# Designing a minibinder against a DUF2262 domain-containing protein

The target is a DUF2262 domain-containing protein from Erysipelotrichales.

Target sequence: MIRDLRLDEEIFKKMIGKQFNKYKCDPFVFTNTVTGIVGLYIGKKVFELKNEQTAFQYFDSIDDVALWNIKEVNDSEIHSVFENTEQIDTSINQNINSITLVNEHQTVNINDQECDLWLTRAIVFHLENCDIYFEKDNTAFSEEIEIKRGHDLLSEFPKRNDYFLDQWIKGIEVSVETEFIKIQHDKQKTH

Starting binder: SNVSKYVKRLVKQIKKMEELIKRRGSPLEKEIGFINRLQMYLLFLEENYDLSEEDKELIKEVI

Computed backbone of the complex, before any changes:
Amino acid sequence: MIRDLRLDEEIFKKMIGKQFNKYKCDPFVFTNTVTGIVGLYIGKKVFELKNEQTAFQYFDSIDDVALWNIKEVNDSEIHSVFENTEQIDTSINQNINSITLVNEHQTVNINDQECDLWLTRAIVFHLENCDIYFEKDNTAFSEEIEIKRGHDLLSEFPKRNDYFLDQWIKGIEVSVETEFIKIQHDKQKTH
Amino acid sequence: SNVSKYVKRLVKQIKKMEELIKRRGSPLEKEIGFINRLQMYLLFLEENYDLSEEDKELIKEVI
Repeated sequence: MIRDLRLDEEIFKKMIGKQFNKYKCDPFVFTNTVTGIVGLYIGKKVFELKNEQTAFQYFDSIDDVALWNIKEVNDSEIHSVFENTEQIDTSINQNINSITLVNEHQTVNINDQECDLWLTRAIVFHLENCDIYFEKDNTAFSEEIEIKRGHDLLSEFPKRNDYFLDQWIKGIEVSVETEFIKIQHDKQKTH
Repeated sequence: SNVSKYVKRLVKQIKKMEELIKRRGSPLEKEIGFINRLQMYLLFLEENYDLSEEDKELIKEVI
């Protein structure tokens, strides 16, 4: 059983102190949610944040759930999920002071079998003048990513646990805990 | 086509959510929002792309 889907902290360490220039996403934003491919333009580098359905051992069964990942790419590799649709730019142009990864440890007990899953729920960029988060949608089947700017956004994430707890049928024992991992400049790790 | 694959994925996601809601007995507010957003994506695709008759029929199943 796969138990750990947390995003790699090392890719985010490289972003600290760089300018968050812009992000790209598809134009379909009904609230704060977009389709599952977001381009992040940080310093001189481009990163693809992609949340995509795949067959996965999700607790006690194989199911199509969305898994997300981030990787460095070339600008030409950032594409809309729709053919012939250009993604839109949103300019940020602020330096990244630190990043918080919001992780979840989910536990489901089915027929006396405990299943555990670690995942990253959100990436929070702490910028010069605001925070911005990218959040994997709480619906396991969803490829959507939520994007929001504001202040003091970390307090919102423990409330996300309500949906995980409420979605299961009666009689299934579930728990979820939120973990915050702050990533900031660490002069001892980089040579 | 990539659009046809995406239509099928969206329809499948809506059906899975509808099945979960049925098994649990009632929808949660977040789940209604999820279904509505995906329905809007499907309507966008139907309006802006030449979809096959198969894909159009799939959309009708979840709208």

Every structure and binding outcome here is a computed prediction, not a measurement.

## K16W

Is the K16W variant predicted to bind the target more weakly than the starting binder, or more strongly? More weakly, most likely. Lys16, in the binder's first helix, forms a salt bridge with target Asp63 and rests against Phe141. Tryptophan touches both, plus Asp64, but has no positive charge to offer these acids, which probably explains the decline. The starting binder remains the parent sequence, the best design so far.

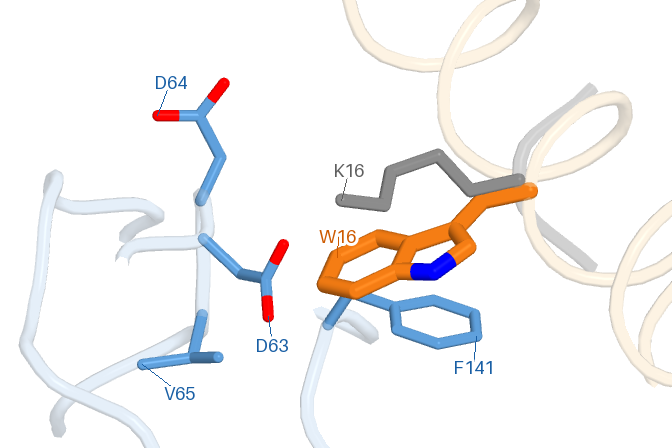
K16W near target Asp63, Asp64 and Phe141, with the old side chain gray, the new one orange and target residues blue. Throughout, dashed lines are the polar contacts of just the one model drawn; a bond that most other predictions lack is treated as absent in the text.

## M17H

Does M17H do anything to binding? Yes, it is predicted to weaken it, so Met17 stays. Both side chains lie against target Thr139 and Phe141, but the polar histidine ring may suit this surface less than flexible, greasy methionine. Elsewhere, binder Glu31 loses its hydrogen bond to target Tyr163.

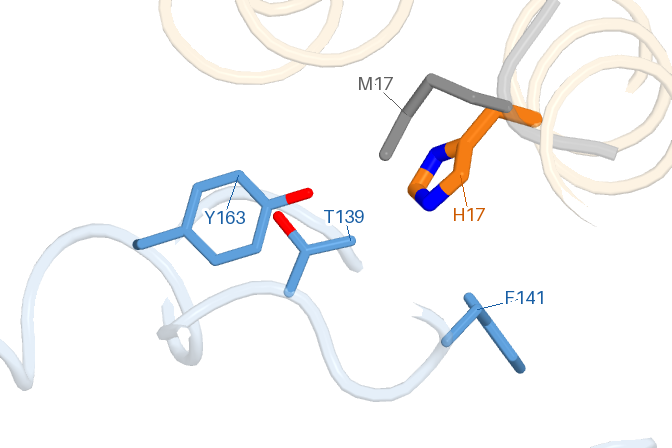
M17H with target Thr139, Phe141 and Tyr163.

## R23L and N36E

If R23L and N36E went into the binder, would the complex be more or less stable? More stable, by prediction, and this becomes the parent sequence. The contacts do not explain why. Binder position 23 only grazes target Ile169 as either arginine or leucine, and position 36, in the second helix, has no lasting target contact before or after.

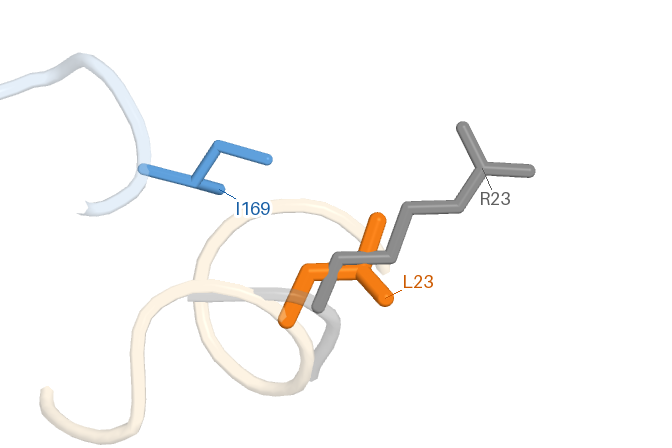
R23L beside target Ile169.

## R24G, L28I and F34W

After R24G, L28I and F34W, how well is this binder predicted to bind? Probably far less well, and the mutations are dropped. Glycine gives up binder Arg24's hydrogen bond to the backbone of target Gln167. In the binder's loop, isoleucine loses Leu28's contacts with target Tyr163, Asp166 and Gln167. The bulkier Trp34 meets target Asp137 and Thr139 instead of Phe141 and Ser142. The binder shifts, and any of these changes could be responsible.

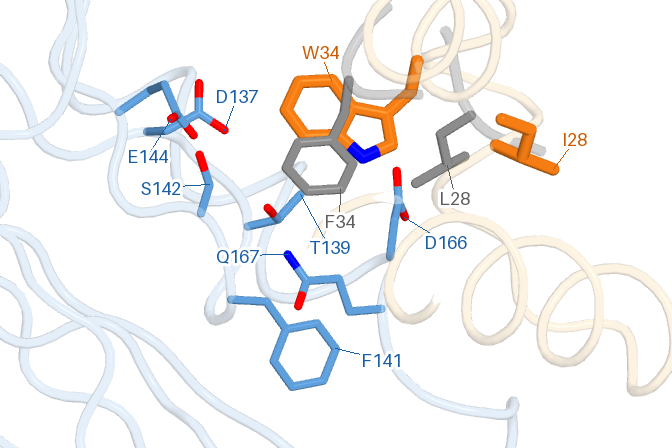
F34W and L28I with target Asp137, Thr139, Phe141, Ser142, Asp166 and Gln167.

## F34L, R37L and L45I

If we introduced F34L, R37L and L45I, should we expect the binder to improve? No, expect a decline; the parent sequence stands. Leu34 touches target Thr139 but loses Phe141 and Ser142. Leu37 still reaches target Thr33 but cannot make arginine's salt bridges with Asp137 and Glu144. Ile45 keeps leucine's contact with target Phe82, so suspicion falls mainly on the other mutations.

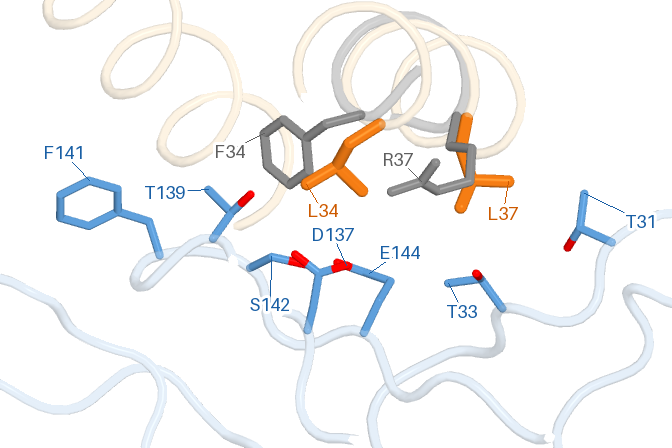
R37L and F34L with target Thr33, Asp137, Thr139, Phe141, Ser142 and Glu144.

## R37K, L38G and M40A

Is a variant with R37K, L38G and M40A predicted to bind more weakly or more strongly than the parent sequence? Much more weakly, most likely, so it is set aside. Lys37 keeps the salt bridge to target Glu144 but loses Asp137 and Thr33. Gly38 removes a slight touch on Glu144 and may loosen the helix, as glycine often does. Ala40 meets target Phe30, where methionine has no steady contact in the parent sequence.

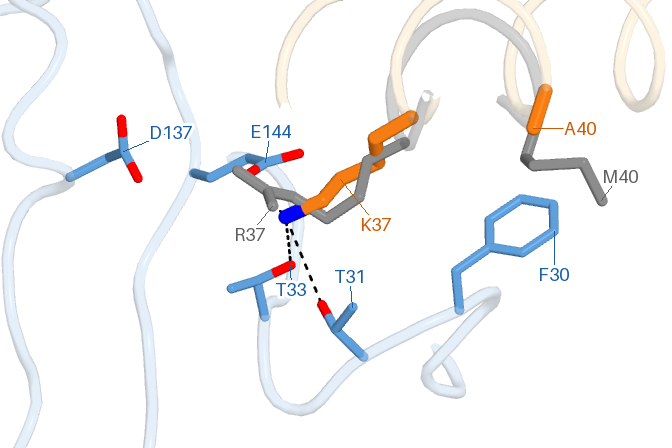
R37K and M40A with target Phe30, Thr33, Asp137 and Glu144.

## R37K

Does R37K alone do anything to binding? Yes, predicted binding weakens sharply, and Arg37 stays. Lysine preserves the salt bridges with target Asp137 and Glu144, yet no longer packs against Thr33 or Glu144. Charge alone appears insufficient here: arginine's broad, flat guanidinium group probably fits the site in a way that lysine's small tip cannot.

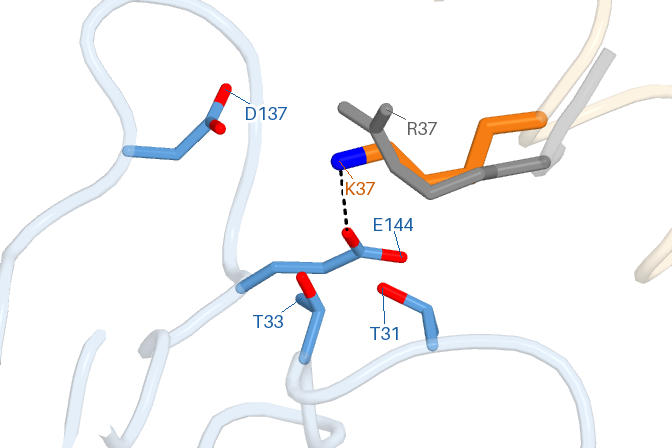
R37K with target Thr33, Asp137 and Glu144.

## Y41R

With Y41R in the binder, would the complex be more or less stable? More stable, as modelled, and Arg41 joins the parent sequence. Tyr41, in the second helix, lies against target Phe28, Thr35 and Glu144 and hydrogen-bonds to that glutamate. Arginine stays against Phe28, forms a salt bridge with Glu144 and hydrogen-bonds to the backbone of Phe28 and Thr33. The gain plausibly comes from a side chain that can serve both an acid and nearby backbone carbonyls.

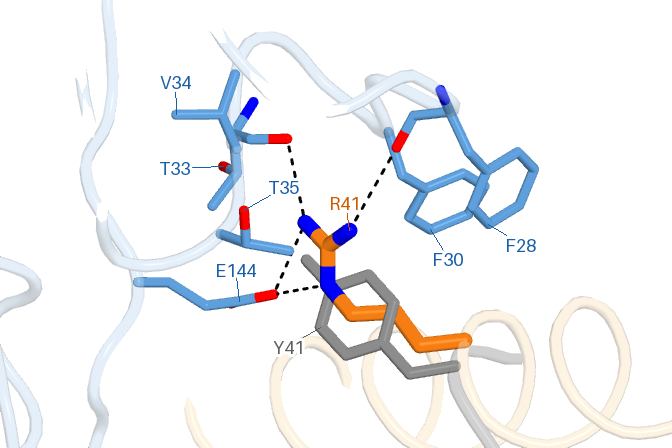
Y41R with target Phe28, Thr33, Thr35 and Glu144.

## Y6A, K30H and M40K

How well is the binder expected to bind after Y6A, K30H and M40K? Probably far less well, and none is kept. Ala6 retains target Phe82 but loses tyrosine's contact with Val81. Lys40 touches target Phe30 but not Phe28, whereas methionine now reaches both. His30 stays against target Tyr163 and removes a like-charge encounter with Arg160. Any relief from that seems outweighed by the lost nonpolar contact.

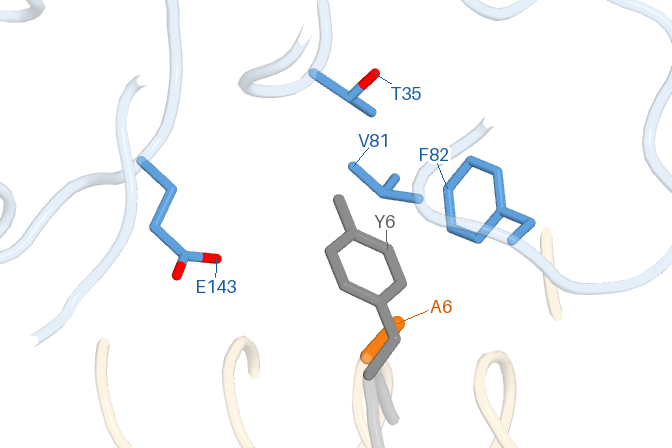
Y6A with target Thr35, Val81 and Phe82.

## M17F and R37K

Should we expect M17F and R37K to improve the binder? No, expect a steep decline, leaving the parent sequence unchanged. Phe17 keeps target Thr139 but loses methionine's contact with Phe141. Lys37 again holds the salt bridges while losing target Thr33, and here Phe30 too. Since R37K alone already fares badly, this trial says little about phenylalanine at 17.

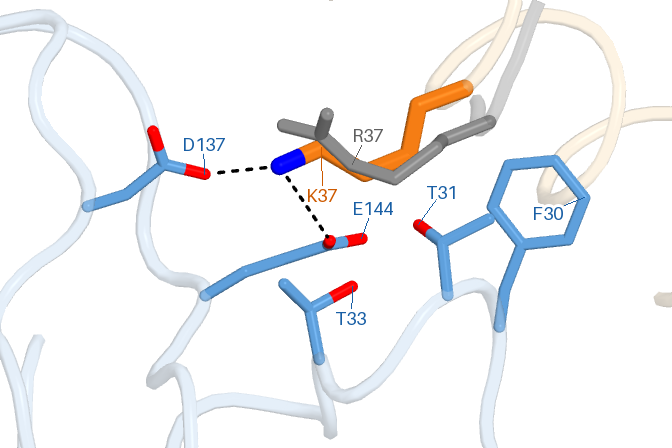
R37K with target Phe30, Thr33, Asp137 and Glu144.

## Q13Y, E31R and F34Y

Would Q13Y, E31R and F34Y together make predicted binding weaker or stronger? Far weaker, most likely, and they are discarded. The binder adopts a different pose. Tyr13 hydrogen-bonds to target Glu143, where glutamine lay against Phe141. Arg31 leaves Glu31's place on target Tyr163 to touch Phe141 and pair with Asp63. Tyr34 keeps phenylalanine's neighbors on the target: Thr139, Phe141 and Ser142. The new polar contacts apparently do not make up for the rearrangement.

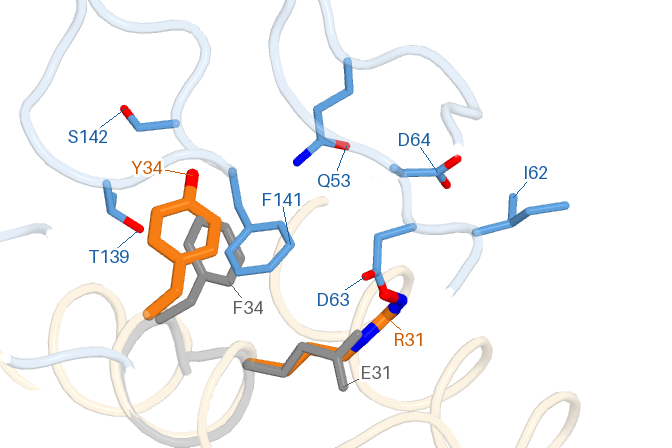
F34Y and E31R with target Asp63, Thr139, Phe141 and Ser142, the old binder laid onto the new pose.

## F34A and L45R

Do F34A and L45R affect binding? Yes, they are predicted to weaken it greatly, and neither is retained. No reliable placement of the binder emerges, so new contacts cannot be described. Alanine removes the ring that covers target Thr139, Phe141 and Ser142, while arginine puts a charge where leucine meets target Phe82. Either could undermine the interface.

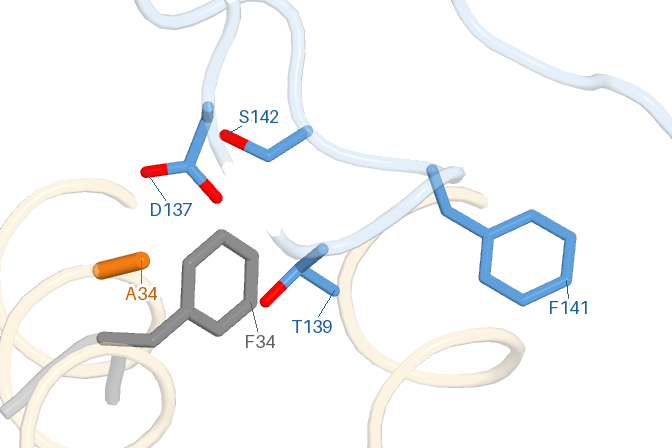
F34A with target Thr139, Phe141 and Ser142.

## L20K, M40A and L45M

If L20K, M40A and L45M went in, would the complex gain or lose stability? It is predicted to gain, and all three enter the parent sequence. Binder position 20 trades leucine's contact with target Phe141 for a lysine hydrogen bond to Gln167. Ala40 still touches target Phe28 and Phe30, and Met45 still meets Phe82. Binder Tyr6 and Arg41 now reach target Thr35, and binder Phe44 reaches Pro27. The smaller alanine may let the helix settle closer, though no mutation can be credited individually.

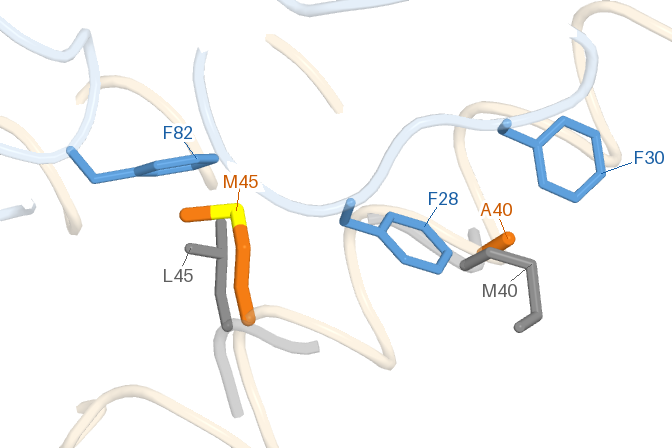
M40A and L45M with target Phe28, Phe30 and Phe82.

## E31R

After E31R alone, how well is the binder predicted to bind? Probably far less well, so Glu31 stays. Glutamate lies against target Tyr163, whereas arginine forms a salt bridge with Asp63 and a hydrogen bond with Ser61, in a different pose. This charge reversal is enough to rearrange the modelled complex, and may account for much of the earlier decline with Q13Y and F34Y.

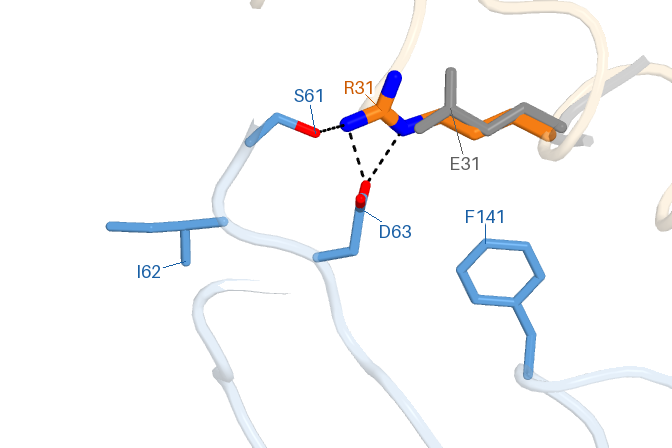
E31R with target Ser61, Asp63 and Phe141, the old binder laid onto the new pose.

## F34M and L38I

Would we expect an improvement from F34M and L38I? No, a large decline is expected, and the pair is dropped. Met34 keeps target Thr139 but loses Phe141 and Ser142, suggesting that a flexible chain cannot stand in for the flat ring. Ile38 loses leucine's faint contact with target Glu144, and its branched shape is also less suited to a helix.

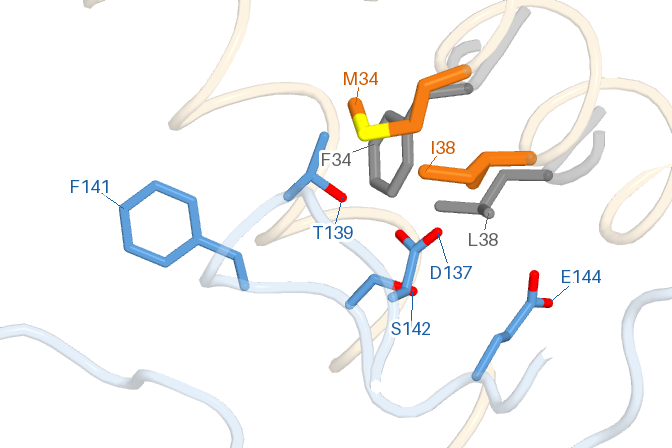
F34M and L38I with target Thr139, Phe141, Ser142 and Glu144.

## V3D and L38M

Is the variant with V3D and L38M expected to bind more weakly or more strongly? Probably neither; predicted binding is roughly equal, and the parent sequence is kept. Near the binder's N-terminus, Asp3 exchanges valine's contact with target Phe82 for a hydrogen bond to the Glu83 backbone. Met38 rests more fully against target Glu144 than leucine does. These positions may be tolerant, or the effects may cancel.

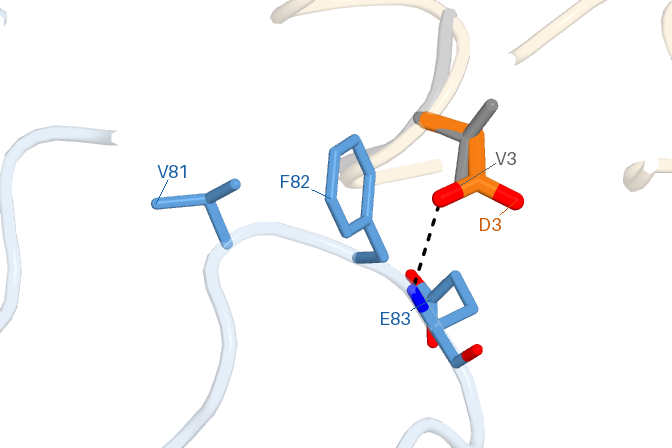
V3D with target Val81, Phe82 and Glu83.

## N2R, Y6A and F44W

Do N2R, Y6A and F44W change binding? Yes, they weaken it greatly in the prediction, and none is carried forward. Arg2 hydrogen-bonds to the backbone of target Ser80, replacing Asn2's backbone bond to Glu83. Ala6 loses target Thr35 and Val81. Trp44 meets target Val29 and Phe82 instead of Pro27 and Phe28. Disturbed aromatic packing is a plausible cause, though the effects cannot be separated.

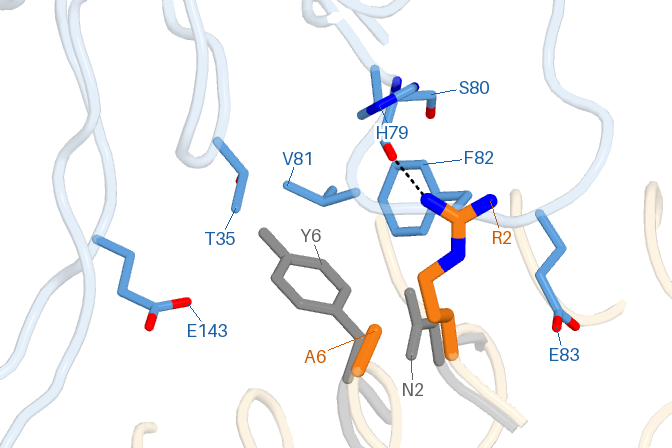
N2R and Y6A with target Thr35, Ser80, Val81, Phe82 and Glu83.

## The resulting design

The best design carries L20K, R23L, N36E, M40A, Y41R and L45M. It is predicted to bind far better than the starting binder, with a confidently modelled interface.

Final sequence: SNVSKYVKRLVKQIKKMEEKIKLRGSPLEKEIGFIERLQARLLFMEENYDLSEEDKELIKEVI

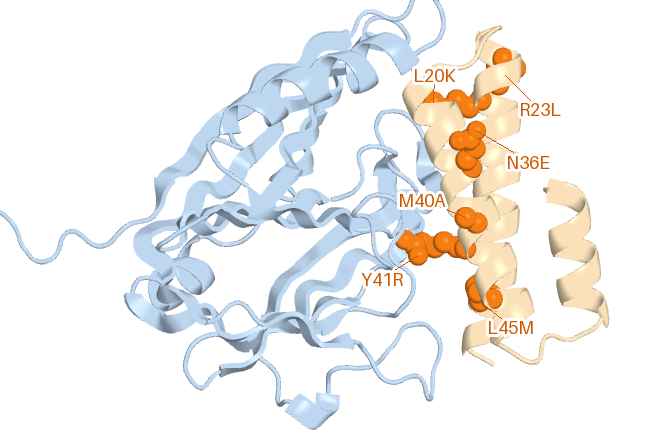
The final complex, with the target pale blue, the binder pale orange and side chains that differ from the start as orange spheres.

## What this target wants from a binder

The predictions favor arginine at binder positions 37 and 41, facing target Asp137 and Glu144 and the loop from Phe28 to Thr35. They also favor Lys16 against target Asp63, Met17 against Thr139 and Phe141, and Glu31 against Tyr163. Single mutations support each of these choices.

Combined mutations give less certain support to an aromatic framework: binder Phe34 on target Thr139, Phe141 and Ser142, binder Tyr6 on Val81 and Phe82, and binder Phe44 on Pro27 and Phe28. Every variant replacing one of these is predicted to bind worse. The favored design also has a small residue at 40, a nonpolar one at 45, and Lys20, Arg24 and Leu28 around target Gln167.

The predictions argue against lysine at 37, arginine at 31, tryptophan at 16 and histidine at 17. Matching charge seems to help on this acidic surface only when the side chain also fits and the binder keeps its pose.